The starting design is a 64-residue helical minibinder that rests its first two helices against a DsrE family protein from Acidithiobacillaceae. All structures and outcomes described here are computed predictions, and none has been measured.

Target sequence: MQWTVLIRSVAGSESNPVLHALRTAIAALADDIQVKVFFLEAAVEVLRSGAQTAHAVHHDLLAEIRELGGEIHVIVLPNDAGDPFLPGVKIGNMATLVRSMKSSDQVISF

Starting binder: PTEPEERLDQLFDKFLDAVEKLPDPFVREYYAYRFADTYAEGQDAPAQEKIDALTVVYEEFLQQ

Folding the sequences together gives this model.
């Protein structure tokens, strides 16, 4: 069983949906579900290497996801010129996401 | 898988093959986004309804 988890929300926004998404992914991995997490739109800024001190809780959860065998993906436009992403993040495009959705039993958006 | 599920898989493959052949990378990202968003929004629907909704996106894309 595989899930695709989409994260589009800005970190620290109302209701804190990024944290909910990451905790949901960890719970699924603990239940032997394969999880691929995709950050897109404004959410990608959490994954930039210069953001580590501002988002320490998110980065701890991301490390736990990777330790449990989950995958962390980021979708960028072809003209992205921002800071590099954290080690272990897989950089892709929207076609990468579409392929993950094809192979997943559930797609969950935050 | 059922016959509708096989047709859905074929639609995914047709879309992915066609979109990667587009020369403009921003147009590619736009239609791939439309496809993904349409699928995510309707994923609880019966397979035929998913096929119908995604076919609309695919046909709009073919007119590019």
């Amino acid at each position: 069983m595989q899930w695709t988890v989409l994260i589009r929300s800005v970190a620290g926004s109302e209701s804190n949906p990024v944290l909910h998404a990451l905790r949901t992914a960890i719970a699924a991995l603990a239940d032997d579900i394969q999880v691929k997490v995709f950050f897109l739109e404004a959410a990608v800024e959490v994954l930039r290497s210069g953001a580590q001190t501002a988002h320490a809780v998110h980065h701890d959860l991301l490390a736990e996801i990777r330790e449990l065998g989950g995958e962390i993906h980021v979708i960028v436009l072809p003209n992205d010129a921002g800071d590099p992403f954290l080690p272990g993040v897989k950089i892709g495009n929207m076609a990468t996401l579409v392929r993950s959705m094809k192979s997943s039993d559930q797609v969950i958006s935050f | 898988p059922t016959e509708p599920e096989e047709r859905l898989d074929q639609l995914f493959d047709k879309f992915l093959d066609a979109v990667e052949k587009l020369p403009d990378p921003f147009v590619r990202e736009y239609y791939a986004y439309r496809f993904a968003d349409t699928y995510a929004e309707g994923q609880d629907a019966p397979a035929q309804e998913k096929i119908d909704a995604l076919t609309v996106v695919y046909e709009e894309f073919l007119q590019q």

On binder helix 1, Phe12 and Leu16 sit against the target helix around Val98, while Asp13 and Glu20 form salt bridges to target Lys102 and Arg99. Binder helix 2 runs from the target's Leu77–Asn79 loop across Met94, Leu97 and Met101, with its Tyr33 and Asp37 engaging target Arg8. Just beyond it, binder Gln43 hydrogen-bonds to the backbone of target Val107. Every replacement below is in the binder, and each variant is built on, and compared with, the best design so far.

The first variant, Phe26→Tyr, alters a helix 2 ring that lies against target Leu77, Pro78 and Asn79. It is predicted to weaken binding. The complex cannot be placed reliably, so new contacts are unknown, but the added hydroxyl may lack a partner on this loop.

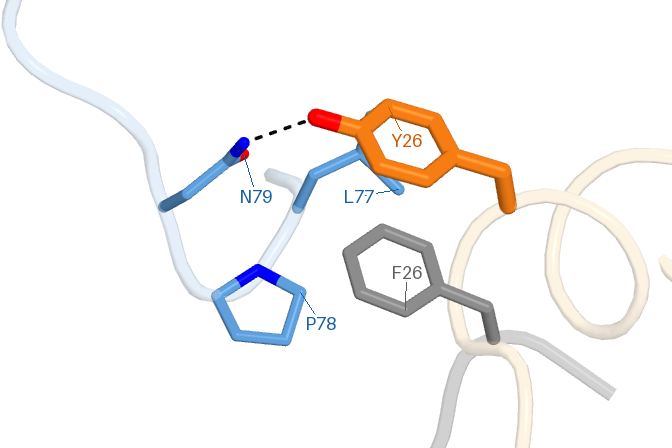
Phe26→Tyr beside target Leu77, Pro78 and Asn79, with the old side chain gray, the new one orange and target residues blue. Dashes in these pictures mark polar contacts in a single prediction; some don't hold up in repeat predictions, and the text doesn't count them.

Glu20→Lys + Phe35→Leu changes both the salt-bridge partner of target Arg99 and a helix 2 ring touching target Val98. The pair comes out behind in the prediction, with no dependable binding geometry. Charge repulsion or thinner cover over the valine could each be responsible.

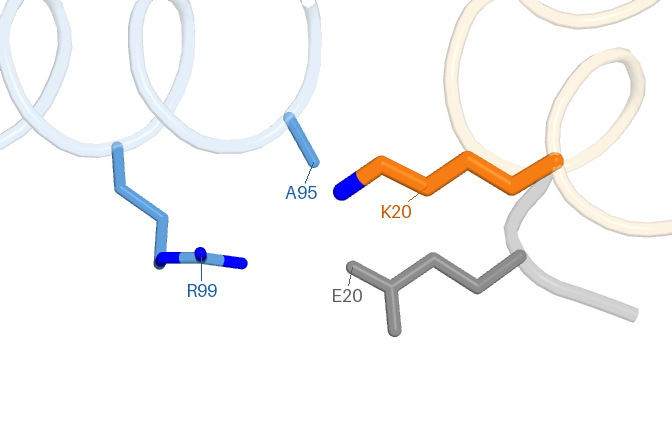
Glu20→Lys near target Ala95 and Arg99.

Phe12→Leu swaps out the helix 1 ring that contacts target Val98 and Lys102. The modelled interaction gets weaker, and the binder's placement becomes uncertain. Leucine is still hydrophobic, but perhaps too small to span the same surface.

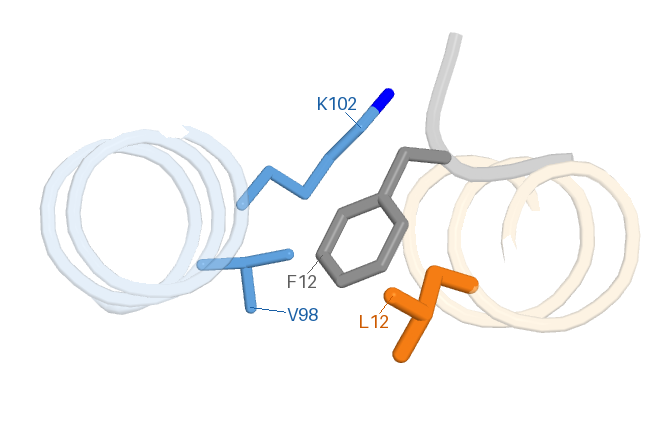
Phe12→Leu with target Val98 and Lys102.

Ala36→Lys puts a long, charged side chain where a helix 2 methyl group meets target Leu97 and Met101. This is predicted to impair binding. No trustworthy arrangement emerges, plausibly because a close, nonpolar contact offers neither room nor water for lysine.

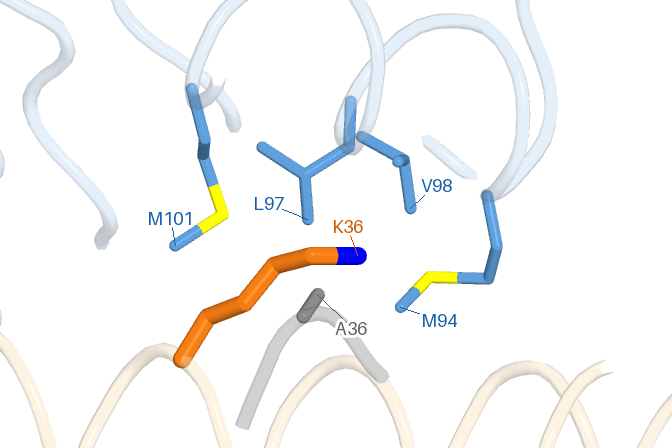
Ala36→Lys among target Met94, Leu97, Val98 and Met101.

One turn earlier, Ala32→Trp enlarges a residue that touches target Met94. The variant is inferior by the score and has no well-defined docking. A likely explanation is that the indole holds helix 2 away from the target.

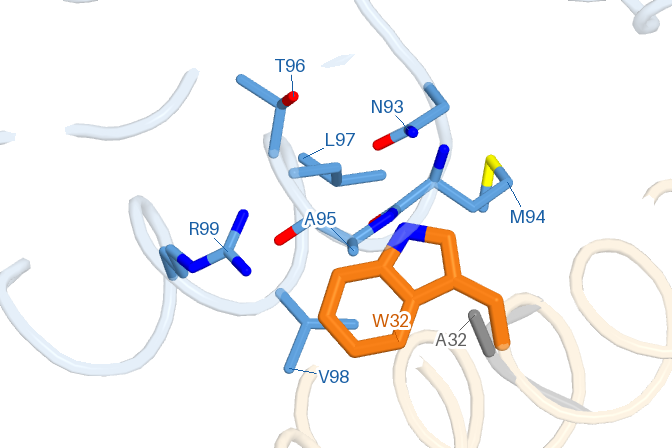
Ala32→Trp laid onto the earlier design's pose, beside target Asn93 through Arg99.

Phe26→Leu returns to the ring on target Leu77, Pro78 and Asn79, this time with an aliphatic side chain. Predicted binding weakens, and the pose is unresolved. With tyrosine also behind, the loop seems to prefer a plain aromatic ring.

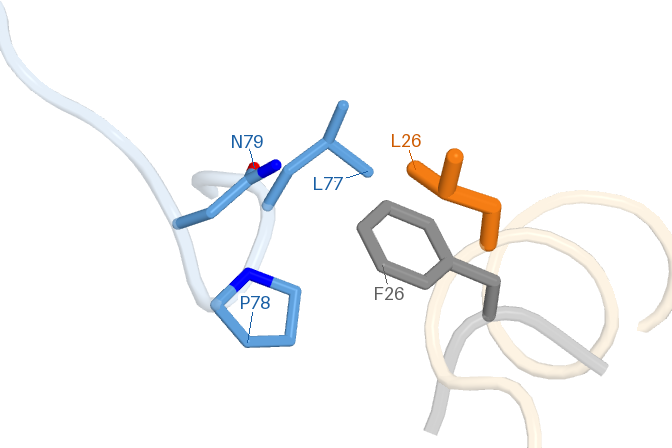
Phe26→Leu next to target Leu77, Pro78 and Asn79.

Asp37→Met exchanges the helix 2 carboxylate paired with target Arg8 for a flexible, neutral side chain. The modelled interaction gets much stronger, making this the best design so far. Met37 lies against Arg8, and binder Glu29 gains a contact with target Pro78. Arginine has a hydrocarbon stem as well as a charge, and in these fairly nonpolar surroundings the salt bridge may not have repaid the cost of stripping water from aspartate.

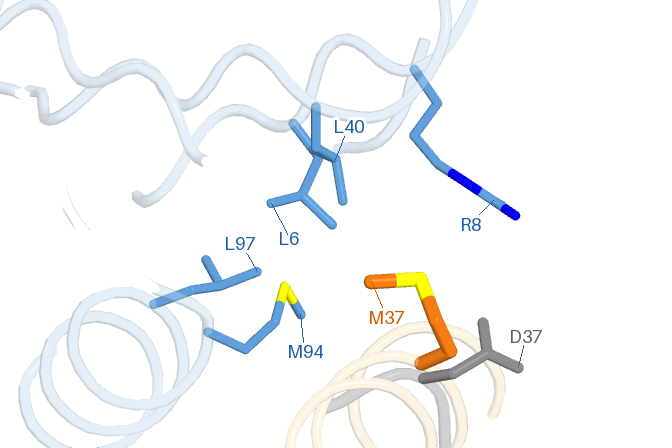
Asp37→Met with target Leu6, Arg8, Leu40, Met94 and Leu97.

With Met37 in place, Leu16→Phe enlarges the helix 1 residue nestled against target Ala95, Val98 and Arg99. It comes out far behind in the prediction. The binder has no reliable placement, and the ring may simply be too bulky for the spot.

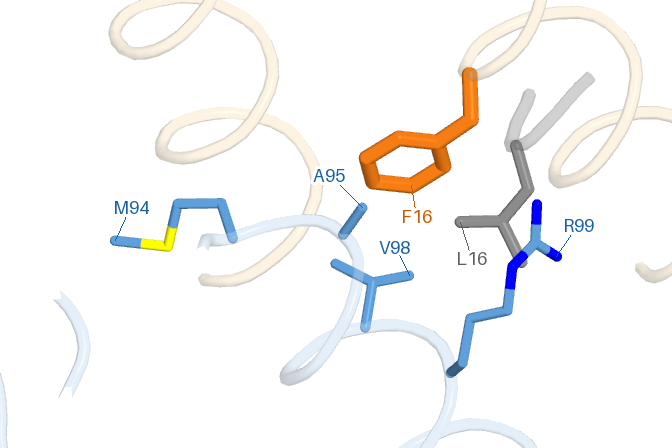
Leu16→Phe facing target Met94, Ala95, Val98 and Arg99.

Phe12→Tyr adds a hydroxyl to a ring that now touches target Met101 as well as Val98 and Lys102. This is predicted to weaken binding sharply, leaving the docking uncertain. Taken with the leucine result, it suggests the site needs both phenylalanine's size and its nonpolar tip.

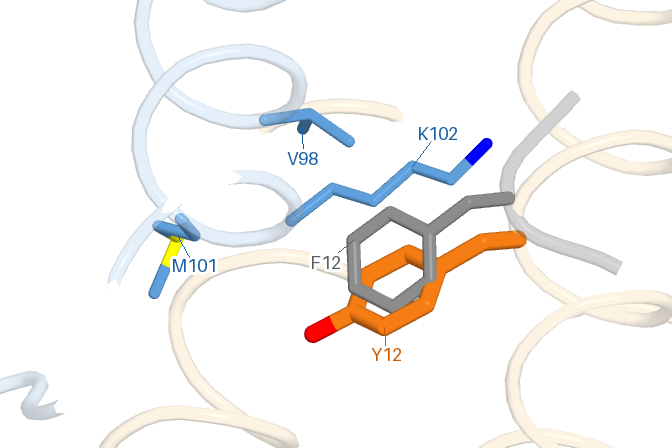
Phe12→Tyr beside target Val98, Met101 and Lys102.

Phe26→Tyr + Phe35→Ile alters the rings resting on target Pro78 and Asn79 and on target Val98, respectively. By the score the pair is far inferior, and no credible pose is found. Tyr26 already fell behind alone in the starting design, so isoleucine's share cannot be judged.

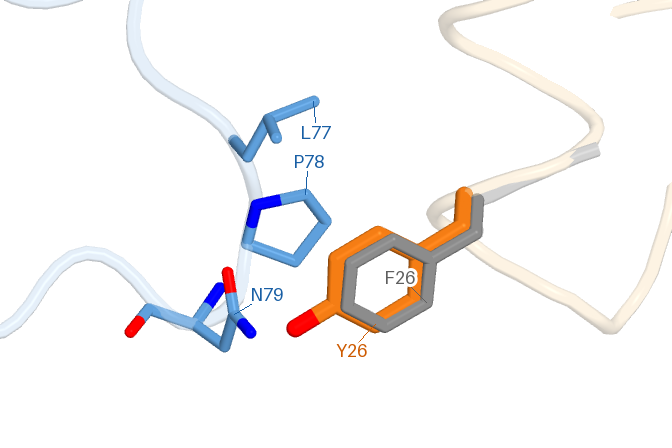
Phe26→Tyr overlaid on the earlier design's pose, with target Leu77, Pro78 and Asn79.

Leu16→Asn + Tyr39→Met changes the leucine on target Ala95, Val98 and Arg99, along with the helix 2 tyrosine on target Met101 and Val107. The modelled interaction gets much weaker, without a settled geometry. Either a polar amide on a hydrophobic patch or the loss of a broad ring could explain it.

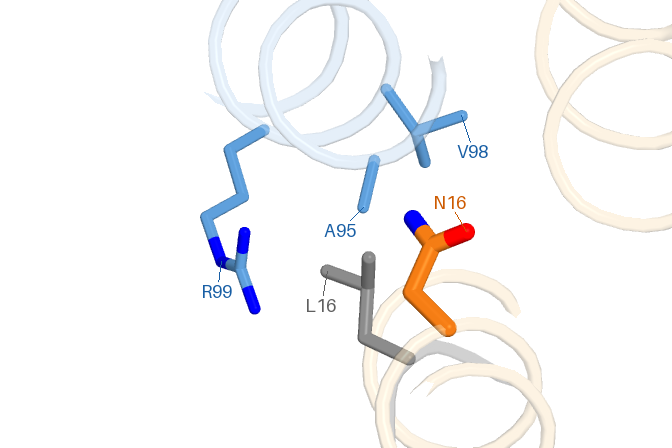
Leu16→Asn superimposed on the earlier design's pose, near target Ala95, Val98 and Arg99.

Gly42→Leu + Glu49→Ala involves positions in helices 2 and 3 that make no consistent contact with the target. The combination is predicted to improve binding, and both replacements are carried forward. Neither new residue engages the target, while binder Tyr33 loses touch with target Leu40 and binder Gln43 with target Gln106, so contacts do not explain the gain. Leucine and alanine both favor helices and might steady the fold, though neither is tested alone.

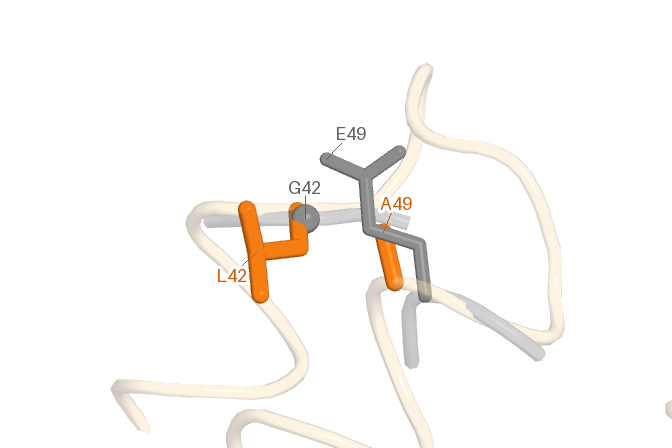
Gly42→Leu + Glu49→Ala, with no target residue close enough to draw.

Glu29→Ala trims a helix 2 residue that contacts target Leu77, Pro78, Asn93 and Met94 and hydrogen-bonds to the Met94 backbone. The prediction puts it far behind. Alanine only grazes Leu77 and Met94, although binder Tyr33 regains target Leu40. Glutamate probably serves as an anchor, its length supplying packing and its carboxylate fixing the helix in position.

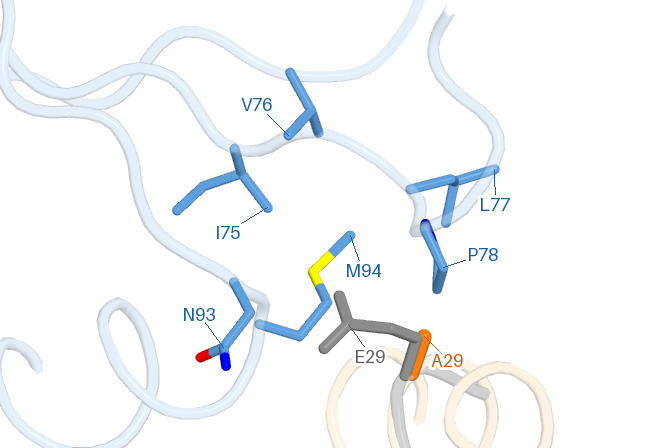
Glu29→Ala with target Ile75 through Pro78, Asn93 and Met94.

Leu16→Ile shifts the branch point of the side chain on target Ala95, Val98 and Arg99. The change is predicted to impair binding. Isoleucine keeps Val98 and Arg99 but loses Ala95, which suggests that shape matters here even when size and hydrophobicity are preserved.

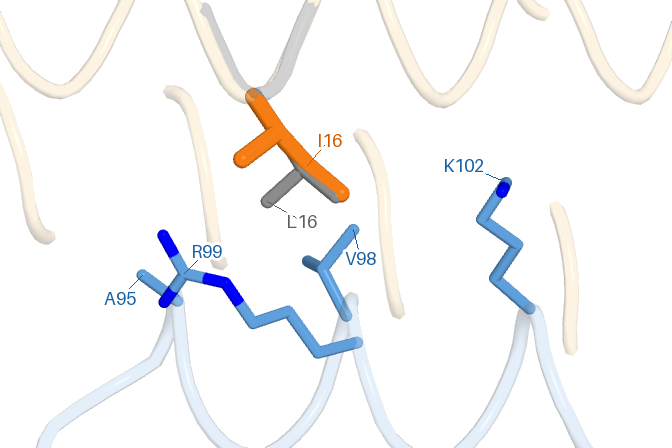
Leu16→Ile alongside target Ala95, Val98, Arg99 and Lys102.

Leu16→Asp presents a negative charge to the same patch of target Ala95, Val98 and Arg99. Modelled binding gets far weaker, and the binder's position is left in doubt. Any attraction to the arginine apparently cannot make up for the missing hydrophobic surface.

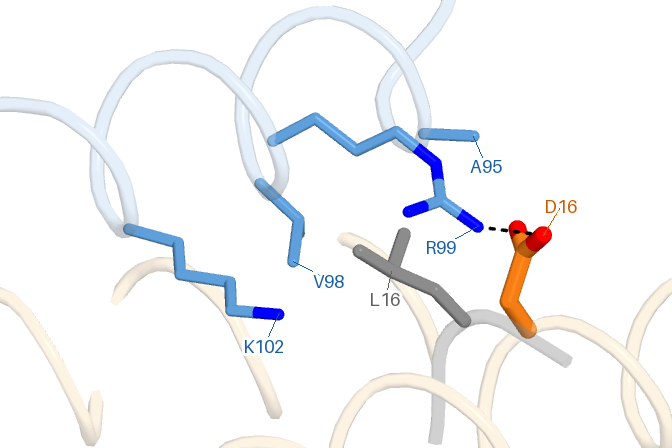
Leu16→Asp near target Ala95, Val98, Arg99 and Lys102.

Phe61→Leu reduces a helix 3 side chain with no lasting target contact. It comes out ahead in the prediction and joins the best design so far. Leucine also stays out of the interface, so contacts offer no explanation, though an adjustment in the binder's own packing is possible.

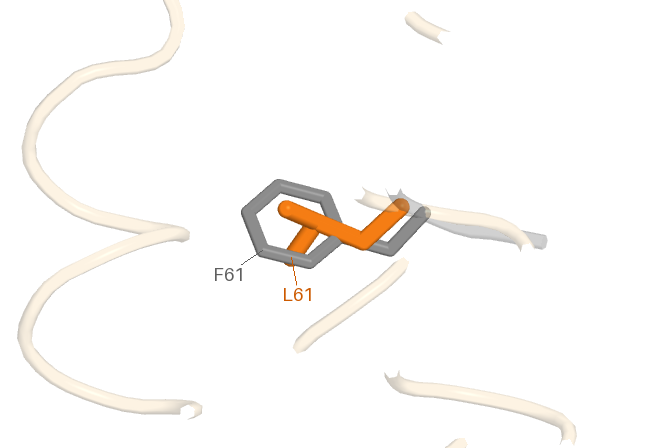
Phe61→Leu, with no target residue near enough to be shown.

Gln43→Asn shortens the loop residue that touches target Gln106 and Val107 and hydrogen-bonds to the Val107 backbone. Predicted binding is essentially unchanged, and glutamine stays. Asparagine merely brushes Val107, implying that this peripheral hydrogen bond contributes little.

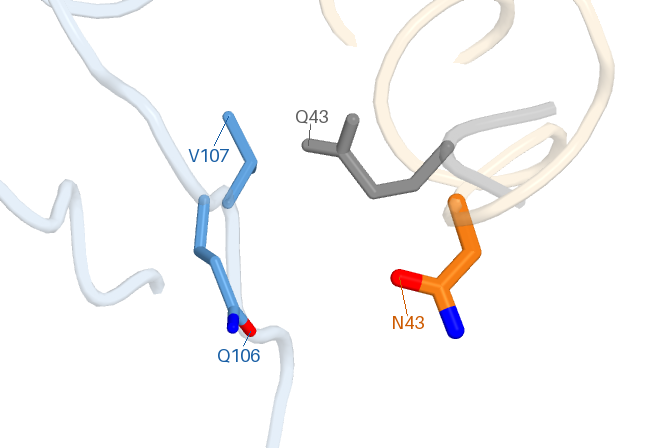
Gln43→Asn beside target Gln106 and Val107.

Asp9→Trp + Ala36→Tyr replaces a helix 1 aspartate that now pairs with target Lys102, plus the alanine on target Leu97 and Met101. The variant is greatly inferior by the score, with no dependable pose. Crowding at position 36 would fit the earlier lysine result, but removing the salt bridge may also matter.

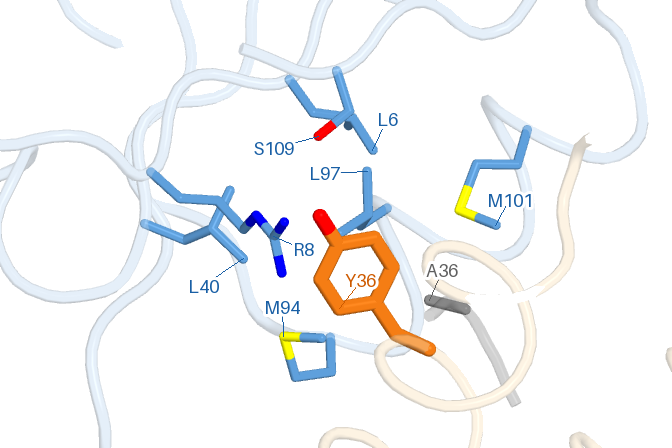
Ala36→Tyr amid target residues including Arg8, Met94, Leu97 and Met101.

Tyr33→Met + Tyr39→Asp changes two helix 2 rings. At this stage Tyr33 hydrogen-bonds to target Glu41 and lies against Glu41 and Met94, while Tyr39 covers target Met101 and Val107. The pair is predicted to weaken binding severely. Met33 retains only Met94 and Asp39 only Met101. Binder Glu29 also loses target Pro78, and binder Gln43 its hydrogen bond to Val107. The rings may help seat the whole helix, but their separate contributions are unknown.

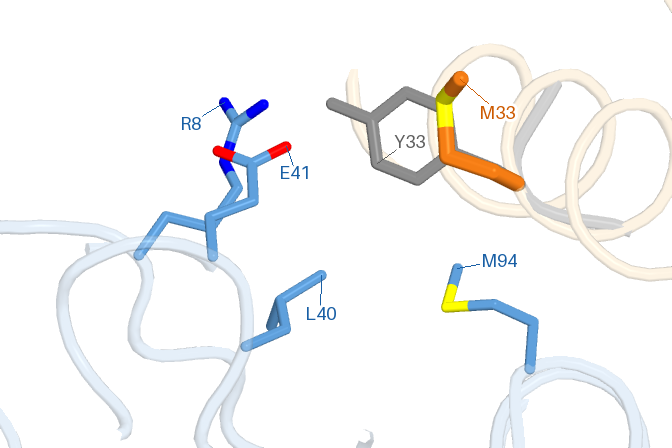
Tyr33→Met with target Arg8, Leu40, Glu41 and Met94.

The best design overall carries Asp37→Met + Gly42→Leu + Glu49→Ala + Phe61→Leu. It comes out far ahead of the start in the prediction, with a confidently modelled interface.

Its sequence: PTEPEERLDQLFDKFLDAVEKLPDPFVREYYAYRFAMTYAELQDAPAQAKIDALTVVYEELLQQ

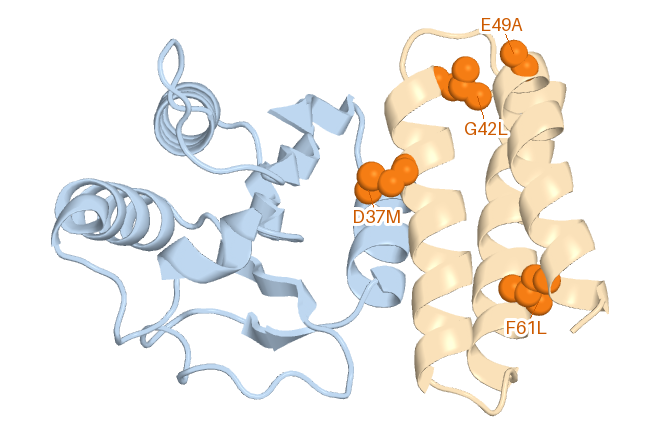
The whole final complex, with the target pale blue, the binder pale orange and side chains that differ from the start as orange spheres.

The predictions favor a binder that closely covers the target's hydrophobic stretch from Met94 to Met101. On helix 1, that means phenylalanine at 12 and leucine at 16. The flanking Asp9, Asp13 and Glu20 pair with target Lys102 and Arg99, though none is tested alone. On helix 2, they favor phenylalanine at 26 for the target's Pro78 loop, glutamate at 29 to reach the Met94 backbone, small alanines at 32 and 36, and methionine over aspartate at 37 beside target Arg8. Rings at 33, 35 and 39 look worth keeping, on the evidence of paired replacements only. Position 43 tolerates a shorter amide, and away from the interface Leu61 and the combination of Leu42 with Ala49 are preferred.

The things to avoid, by these predictions, are bulk at 32 and 36, polar or differently shaped side chains at 16, tyrosine or leucine at 12 and 26, and cutting Glu29 back to alanine.